Nanobody design against the putative mRNA interferase YoeB

Target, YoeB from Gammaproteobacteria: MRSISFINDSWHDYVTLEATDKKRHKKLNGIIKEMLRSDEPSQGTGQPEALKHEYSGCYSRHLSKKERLIYRFDDECIYIVSISGHYGDH

Starting nanobody (VHH): QVQLQESGGGLVQAGGSLRLSCAASGSTFSIVAMGWYRQAPGKEREFVAGITISGTIGYADSVKGRFTISRDNDTVYLQMNSLKPEDTAVYYCAALFLNRGDDPSAYYYWGQGTQVTVSS

Co-folded model of the target and the binder:
Amino acid sequence: MRSISFINDSWHDYVTLEATDKKRHKKLNGIIKEMLRSDEPSQGTGQPEALKHEYSGCYSRHLSKKERLIYRFDDECIYIVSISGHYGDH
Amino acid sequence: QVQLQESGGGLVQAGGSLRLSCAASGSTFSIVAMGWYRQAPGKEREFVAGITISGTIGYADSVKGRFTISRDNDTVYLQMNSLKPEDTAVYYCAALFLNRGDDPSAYYYWGQGTQVTVSS
């Protein structure tokens, strides 16, 4: 089973989401549980989409209409890259 | 109020191991996560590892596979294996508290820090 790694400020954003948006926190936890059980984290809930350019090798999934989870993975780990970031922002 | 007491830092040769401990006391029921941050001289404080009250664990990419966080009640531990000179820093225990008012925000309580020095 894979482990979770938080990149950049994603740990802070993850914990803060519980206070600011309980619905999205619950959805994010559901997606994380799904990814940890899955052999293919590139597929599943939230319309996973492979990203391009500076995020090549990463995927996004919907947390809401406006918010996306950006992540990547290897055989050992799921890497949480961004929780509330706009795709393509600097 | 929450107080955090770190222990377990020190000097170790590269490839060695250390185990950090952080005991929280006071109004700990409002803590939603605990973890470790580190700060090397001239650098910004950076996330190392965290564990939520629900048991979700996260690591910085730079320490994955080498560091292990664990929790026993209001005490968290950081087992640091295969230490590198780049791990040299002051390690801070952090407890994360959420403000739930009109403008919710995360709020950190910090320990005093414990020095970890890894010699080559």
């Amino acid at each position: 089973m894979r482990s979770i790694s938080f990149i950049n400020d994603s740990w802070h954003d993850y914990v803060t989401l519980e206070a600011t948006d309980k619905k999205r926190h619950k959805k994010l936890n559901g997606i994380i549980k799904e990814m940890l059980r899955s052999d293919e984290p590139s597929q599943g809930t939230g319309q996973p989409e492979a990203l391009k350019h500076e995020y090549s090798g990463c995927y996004s999934r919907h947390l809401s209409k406006k918010e996306r989870l950006i992540y990547r993975f290897d055989d050992e780990c799921i890497y949480i890259v961004s929780i509330s970031g706009h795709y393509g922002d600097h | 109020q929450v107080q955090l007491q770190e222990s377990g830092g020190g000097l170790v040769q590269a490839g060695g191991s250390l185990r950090l401990s952080c005991a929280a006391s006071g109004s700990t029921f409002s803590i939603v996560a605990m973890g470790w941050y580190r700060q090397a001289p001239g650098k910004e404080r950076e996330f190392v590892a965290g564990i939520t009250i629900s048991g979700t664990i996260g690591y910085a990419d730079s320490v994955k596979g080498r560091f292990t966080i664990s929790r026993d009640n209001d005490t968290v531990y950081l087992q640091m294996n295969s230490l590198k000179p780049e791990d040299t820093a002051v390690y801070y225990c952090a407890a994360l508290f959420l403000n739930r008012g009109d403008d919710p925000s995360a709020y950190y309580y910090w320990g005093q820090g414990t020095q970890v020095t890894v010699s080559s």

The site spans a target helix from W11 to T20 and neighbouring strands and loop. At the start, the nanobody's three binding loops (CDRs) rest on the helix, while its Y59 forms a backbone-to-backbone hydrogen bond with target F6. Numbering is sequential along each chain, and residues belong to the binder unless marked as the target's. All structures and binding effects here are computed, not measured.

Round 1. G50E and Y59L, both in CDR2, are expected to hurt badly compared with the starting design. G50 lies just against target W11, and Y59 makes the backbone bond to target F6. The variant has no reliable modelled position on the target. A glutamate may not fit beside the tryptophan, but the two edits cannot be judged separately.

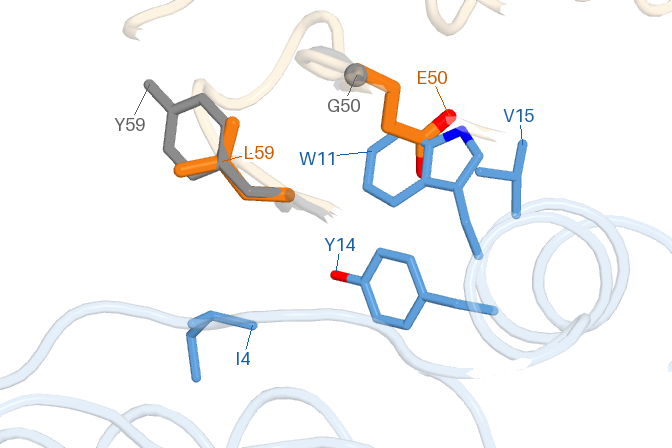
G50E and Y59L overlaid on the earlier pose near target I4, W11, Y14 and V15, with old side chains gray, new ones orange and target residues blue. In every panel, a dashed line is a polar contact in that particular model; the text goes by what most predictions agree on, which may be fewer bonds.

Round 2. R100K with P104E, in CDR3, is expected to hurt. R100 has no lasting contact, whereas P104 rests against target T20, and the edited nanobody cannot be placed with confidence. Replacing a rigid proline with a flexible, charged side chain may unsettle the loop. The starting design remains the running best.

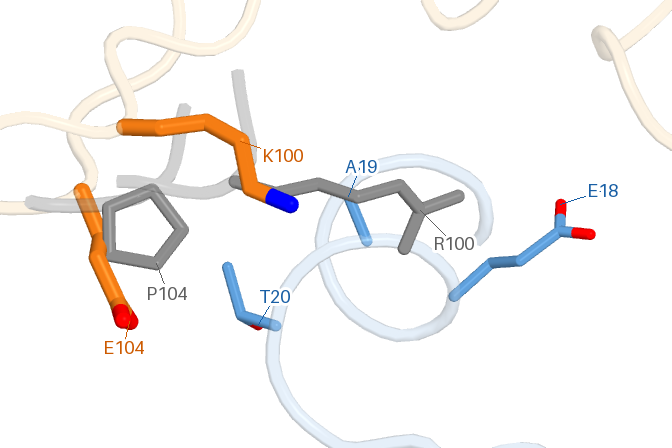
P104E and R100K near target E18, A19 and T20.

Round 3. The CDR3 edits L96P and A106V are expected to help, and both carry forward. Proline keeps the leucine's contact with target V15. Where A106 only grazes target H12 and T16, valine packs against both. Its two extra methyl groups plausibly fill space along the helix, though proline may also contribute by stiffening the loop.

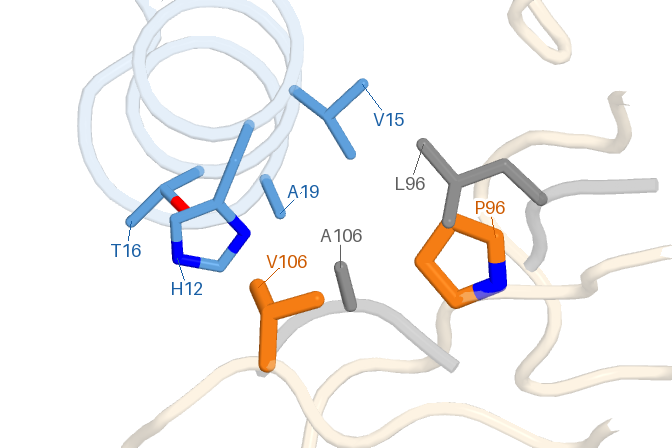
A106V and L96P with target H12, V15, T16 and A19.

Round 4. Together, Y59D and Y108R are expected to hurt greatly. In the running best, Y59 bonds to the backbone of target F6, and Y108 in CDR3 both packs and hydrogen-bonds with target H12. Two aromatic rings give way to charges at once, and with no dependable model of the complex, the cause stays open.

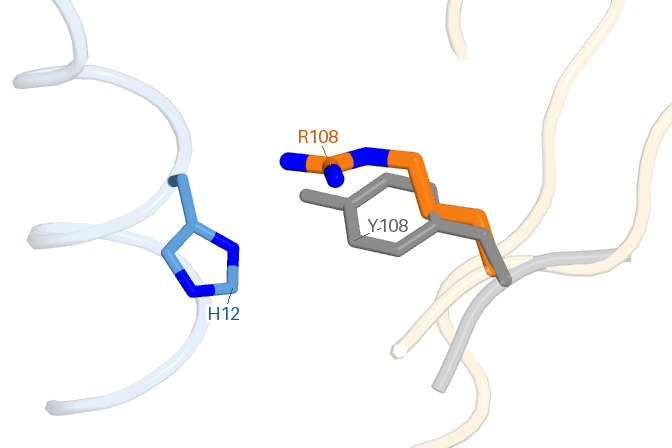
Y108R overlaid on the earlier pose beside target H12.

Round 5. T52R and Y59I are expected to hurt severely. T52 in CDR2 nestles among target W11, Y14 and E18 and hydrogen-bonds to that glutamate, while Y59 pairs with the target strand. No convincing pose emerges. Arginine could complement the glutamate's charge, but may be too long for a space that suits threonine.

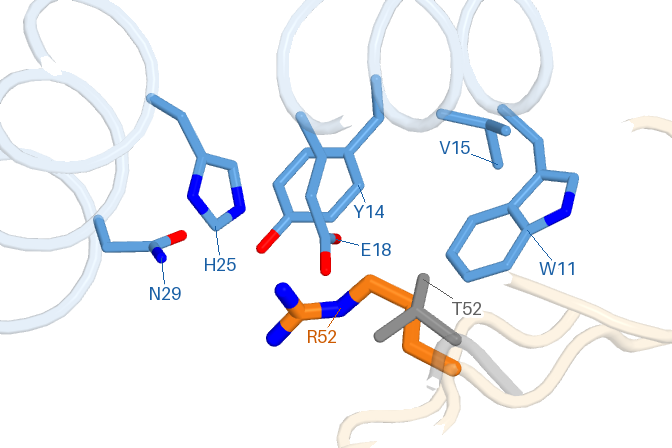
T52R overlaid on the earlier pose among target W11, Y14, V15 and E18.

Round 6. D102A and V106A, in CDR3, are expected to hurt a great deal. D102 makes no stable contact, and the return to alanine removes the methyl groups that meet target H12 and T16. The variant's placement is uncertain. Lost packing is a likely contributor, although D102A could also alter the loop's shape.

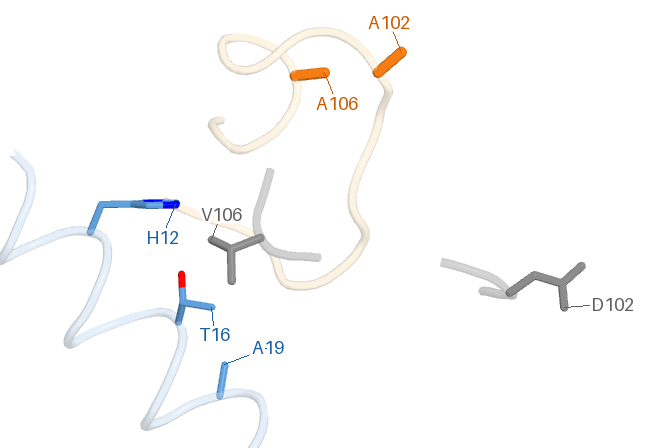
V106A and D102A overlaid on the earlier pose near target H12, T16 and A19.

Round 7. Pairing S105T with Y108R is expected to hurt sharply. S105 has no steady partner on the target, while Y108 supplies packing and a hydrogen bond at target H12. No trustworthy pose shows what replaces them. Y108R is shared with round 4, but neither round tests it alone.

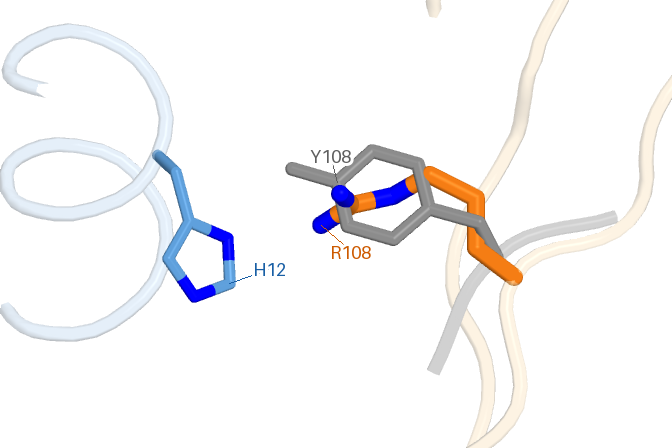
Y108R and target H12, with the variant laid onto the earlier pose.

Round 8. G50E and T56R, in CDR2, are expected to hurt heavily. G50 skims target W11, and T56 lies against target Y14 and hydrogen-bonds to it. The variant finds no clear position. Both edits put longer, charged side chains beside aromatic rings, where crowding or burial of charge could be costly.

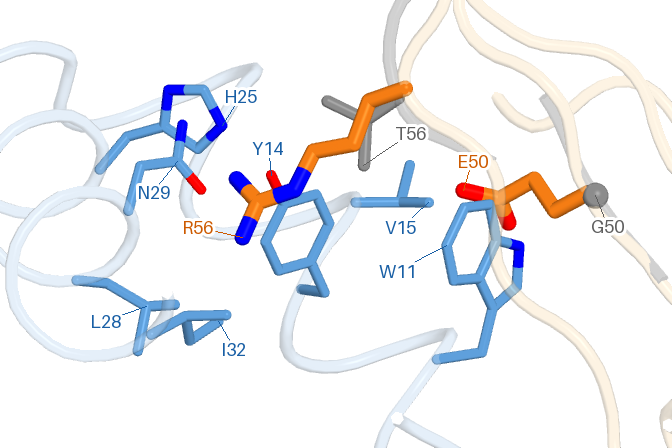
T56R and G50E overlaid on the earlier pose near target W11, Y14 and V15.

Round 9. T52R, this time with I53K, is expected to hurt badly. T52 contacts target W11, Y14 and E18, and I53 just reaches the same glutamate. Two positive charges near that acid yield no reliable complex, which suggests that fit matters more here than matching charge.

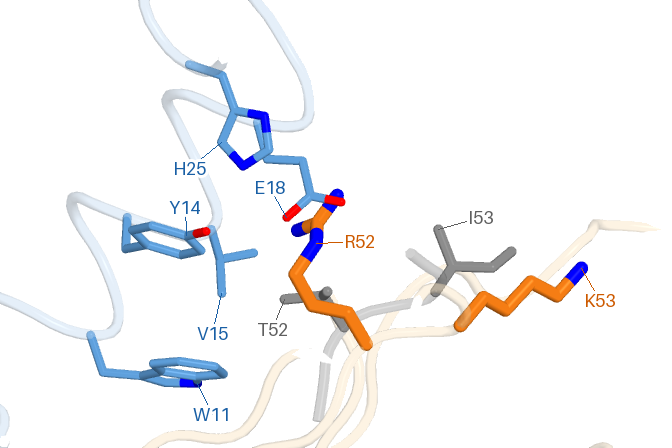
T52R and I53K overlaid on the earlier pose near target W11, Y14 and E18.

Round 10. T52V and I57V are expected to hurt greatly. I57 only brushes target W11. Valine preserves the shape of T52 but lacks a hydroxyl to bond with target E18, and the variant cannot be confidently placed. A small polar residue may suit position 52, though the shorter side chain at 57 could also matter.

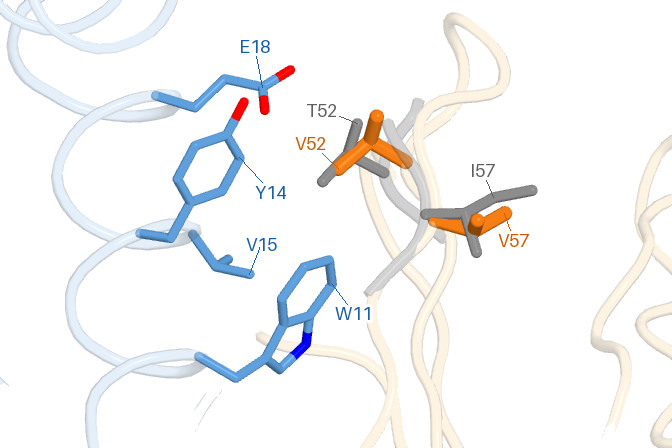
T52V and I57V overlaid on the earlier pose near target W11, Y14, V15 and E18.

Round 11. Combining S54H with V106T is expected to hurt severely. S54 in CDR2 hydrogen-bonds to target E18, and V106 sits against target H12 and T16. The new contacts are too uncertain to read. Histidine may be too bulky to reproduce the serine's bond, and threonine adds polarity to a packing contact.

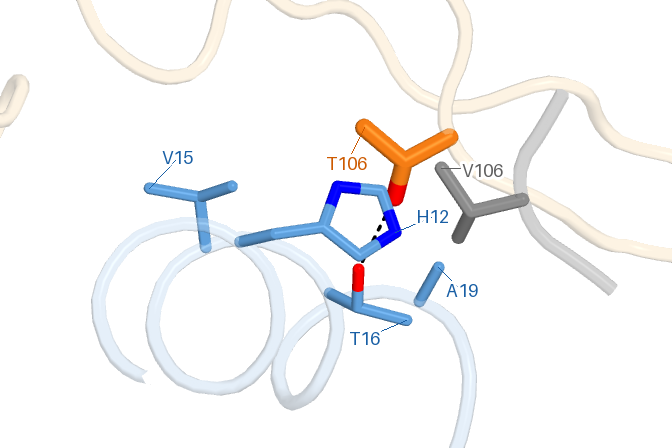
V106T with target H12, V15, T16 and A19.

Round 12. D103R and Y108R are expected to help greatly, and both join the running best. Position 103 has no steady contact before or after. R108 still packs against target H12, and trades the tyrosine's hydrogen bond for a salt bridge with target D9. Elsewhere, framework F47 gains packing on target F6, and T52 loses its hydrogen bond to target E18. The salt bridge is an attractive explanation, but Y108R also appears in rounds 4 and 7, so its value seems to depend on the accompanying edit.

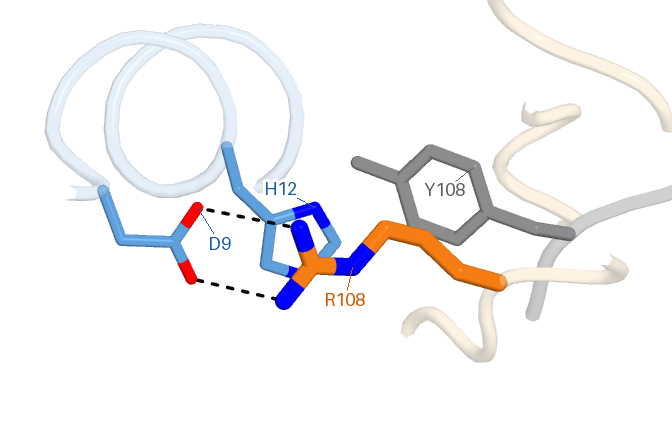
Y108R with target D9 and H12.

Round 13. G58L and S105H are expected to hurt a great deal. G58 in CDR2 lightly touches target F6 and W11, as S105 does target T20. Enlarging both leaves no credible pose. The glycine may mark a close approach to the two rings, with little room to fill.

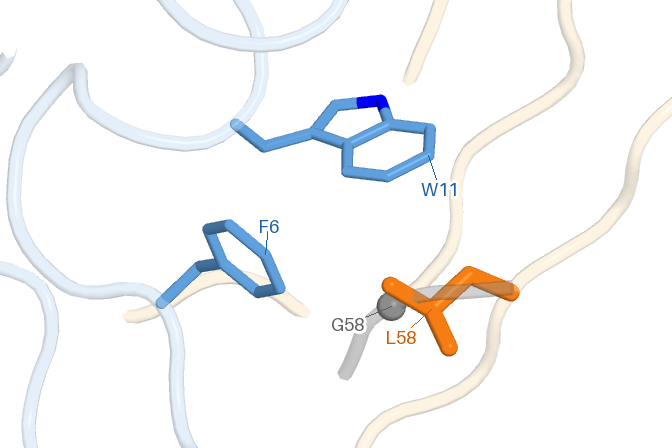
G58L beside target F6 and W11.

Round 14. F29S with Y59D is expected to help, and both are kept. Position 29 in CDR1 has no lasting contact in either form. D59 retains the bond to target F6, which uses backbone atoms and needs no tyrosine ring, and framework K64 gains contact with target S3. These small changes do not clearly explain the gain. Y59D and Y108R, the pair from round 4, now coexist in a different background.

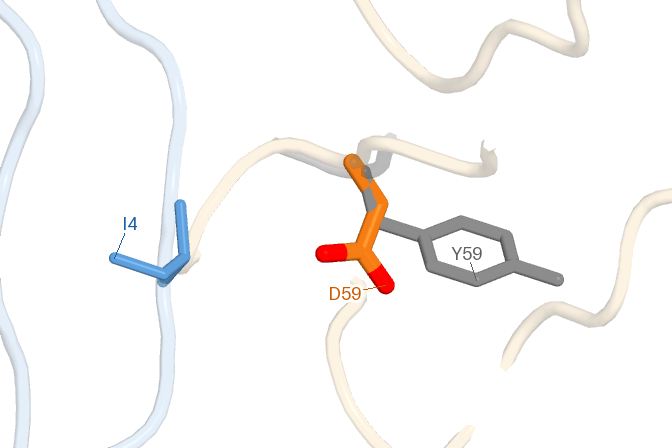
Y59D beside target I4.

Round 15. V32A and I51V are expected to hurt. V32 in CDR1 packs against target A19, whereas alanine only grazes target V15 and A19. Position 51 stays in marginal contact with target W11. Thinner hydrophobic packing at 32 is the visible change and a plausible cause.

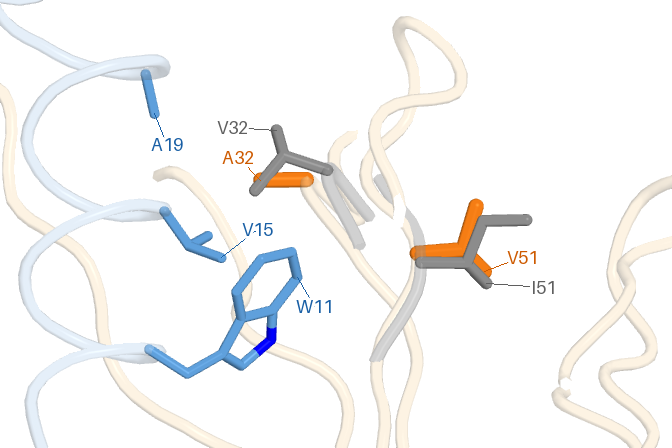
V32A and I51V with target W11, V15 and A19.

Round 16. I57E and V106Y are expected to hurt badly. Valine meets target T16, while tyrosine spreads across target T16, A19 and T20 and bonds to the backbone of the first. However, R108 loses a hydrogen bond it has to target H12 in the running best, and T52 shifts its packing from target E18 to target V15. E57, like the isoleucine, scarcely reaches target W11. The larger ring may displace neighbouring contacts, or the new charge may be unwelcome.

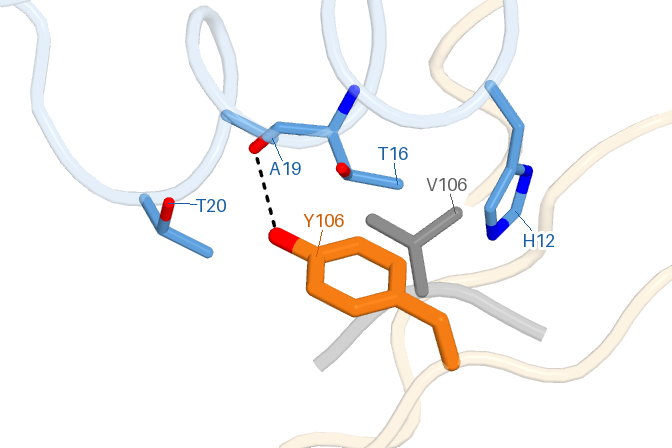
V106Y with target H12, T16, A19 and T20.

Round 17. V32S and G50Y are expected to hurt heavily. Serine replaces the hydrophobic side chain resting on target A19, and tyrosine adds a ring where glycine skirts target W11. The model settles on no dependable arrangement. Lost packing at 32 and crowding at 50 would both agree with earlier rounds.

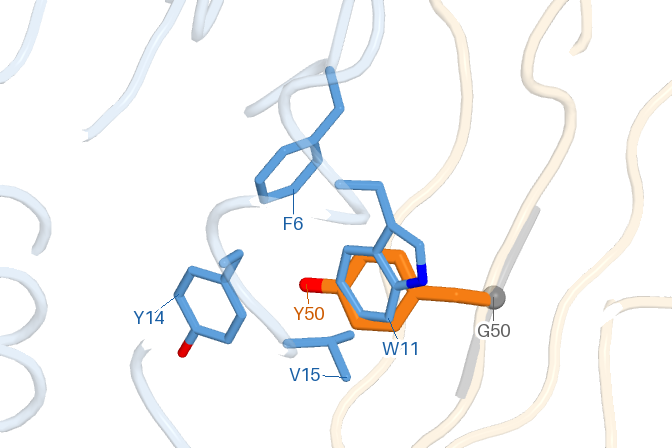
G50Y overlaid on the earlier pose among target F6, W11, Y14 and V15.

Round 18. T56N and R108K are expected to make little difference, so the running best stands. N56 keeps the contact with target Y14 and adds a hydrogen bond to target E18. K108 preserves the salt bridge with target D9 and packs on target H12, but no longer hydrogen-bonds to it. T52 also gains a hydrogen bond to target E18, and the V106 backbone gains one to target H12. Both edits conserve the side chain's character, which may be why they are tolerated.

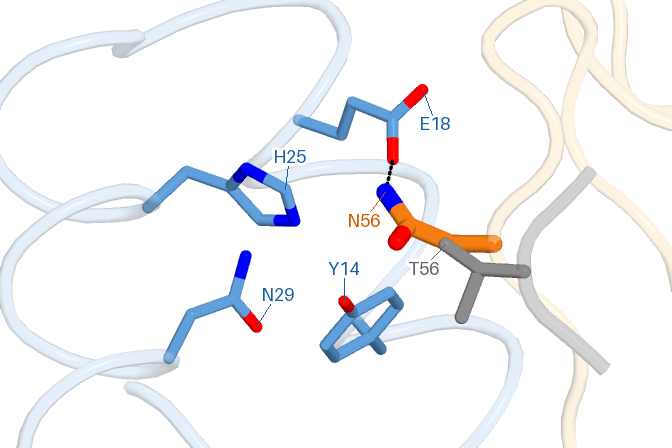
T56N with target Y14, E18, H25 and N29.

Round 19. V32P with D59N is expected to hurt severely. V32 packs against target A19 and D59 pairs with the backbone of target F6, but the variant has no reliable pose. Proline may distort CDR1. Asparagine could in principle keep the backbone bond, and any effect of losing the charge is unresolved.

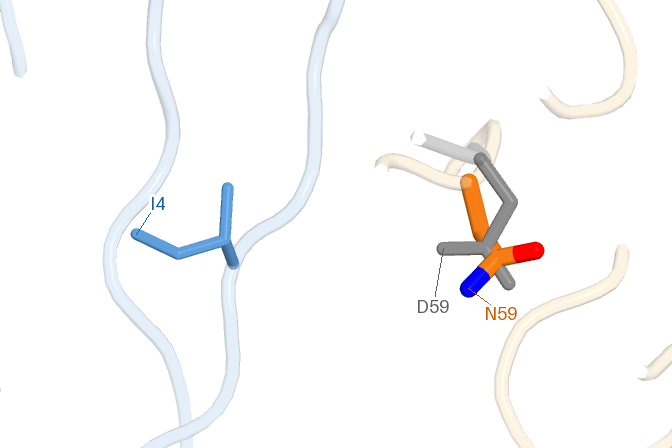
D59N beside target I4.

The overall best is the round 14 design, carrying F29S, Y59D, L96P, D103R, A106V and Y108R. Together these edits are expected to help greatly over the start, and the interface is modelled with confidence.

Final nanobody: QVQLQESGGGLVQAGGSLRLSCAASGSTSSIVAMGWYRQAPGKEREFVAGITISGTIGDADSVKGRFTISRDNDTVYLQMNSLKPEDTAVYYCAAPFLNRGDRPSVYRYWGQGTQVTVSS

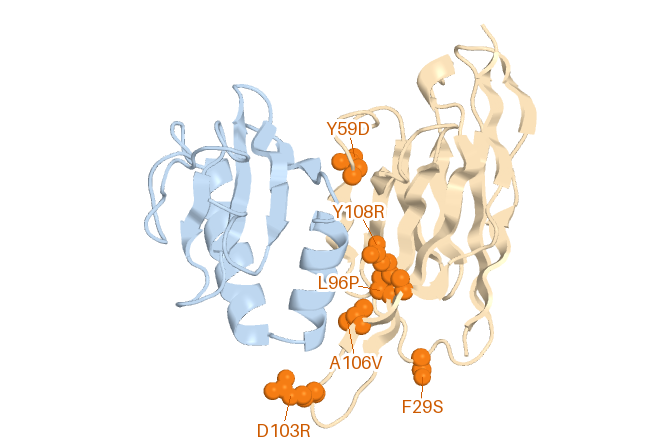
The whole final complex, with the target pale blue, the binder pale orange and side chains that differ from the start as orange spheres.

For this target, the predictions favor compact nonpolar side chains along the helix: V32 on target A19, A33 and P96 on target V15, and V106 on target T16. They favor small polar residues at 52, 54 and 56, around target Y14 and E18. At 108 they favor a long positive side chain, arginine or lysine, that lies against target H12 and reaches target D9, at least when R103 is present. On the strand side, position 59 contributes a backbone bond to target F6, supported by F47 on target F6 and W11, D61 on target Y79, and K64 along target S3 to S5.

The predictions disfavor designs that enlarge G50 or G58 beside target W11, put arginine or valine at 52, or replace the valines at 32 and 106, even when the replacement adds contacts. Because the edits come in pairs, each preference is an inference that may depend on the surrounding sequence.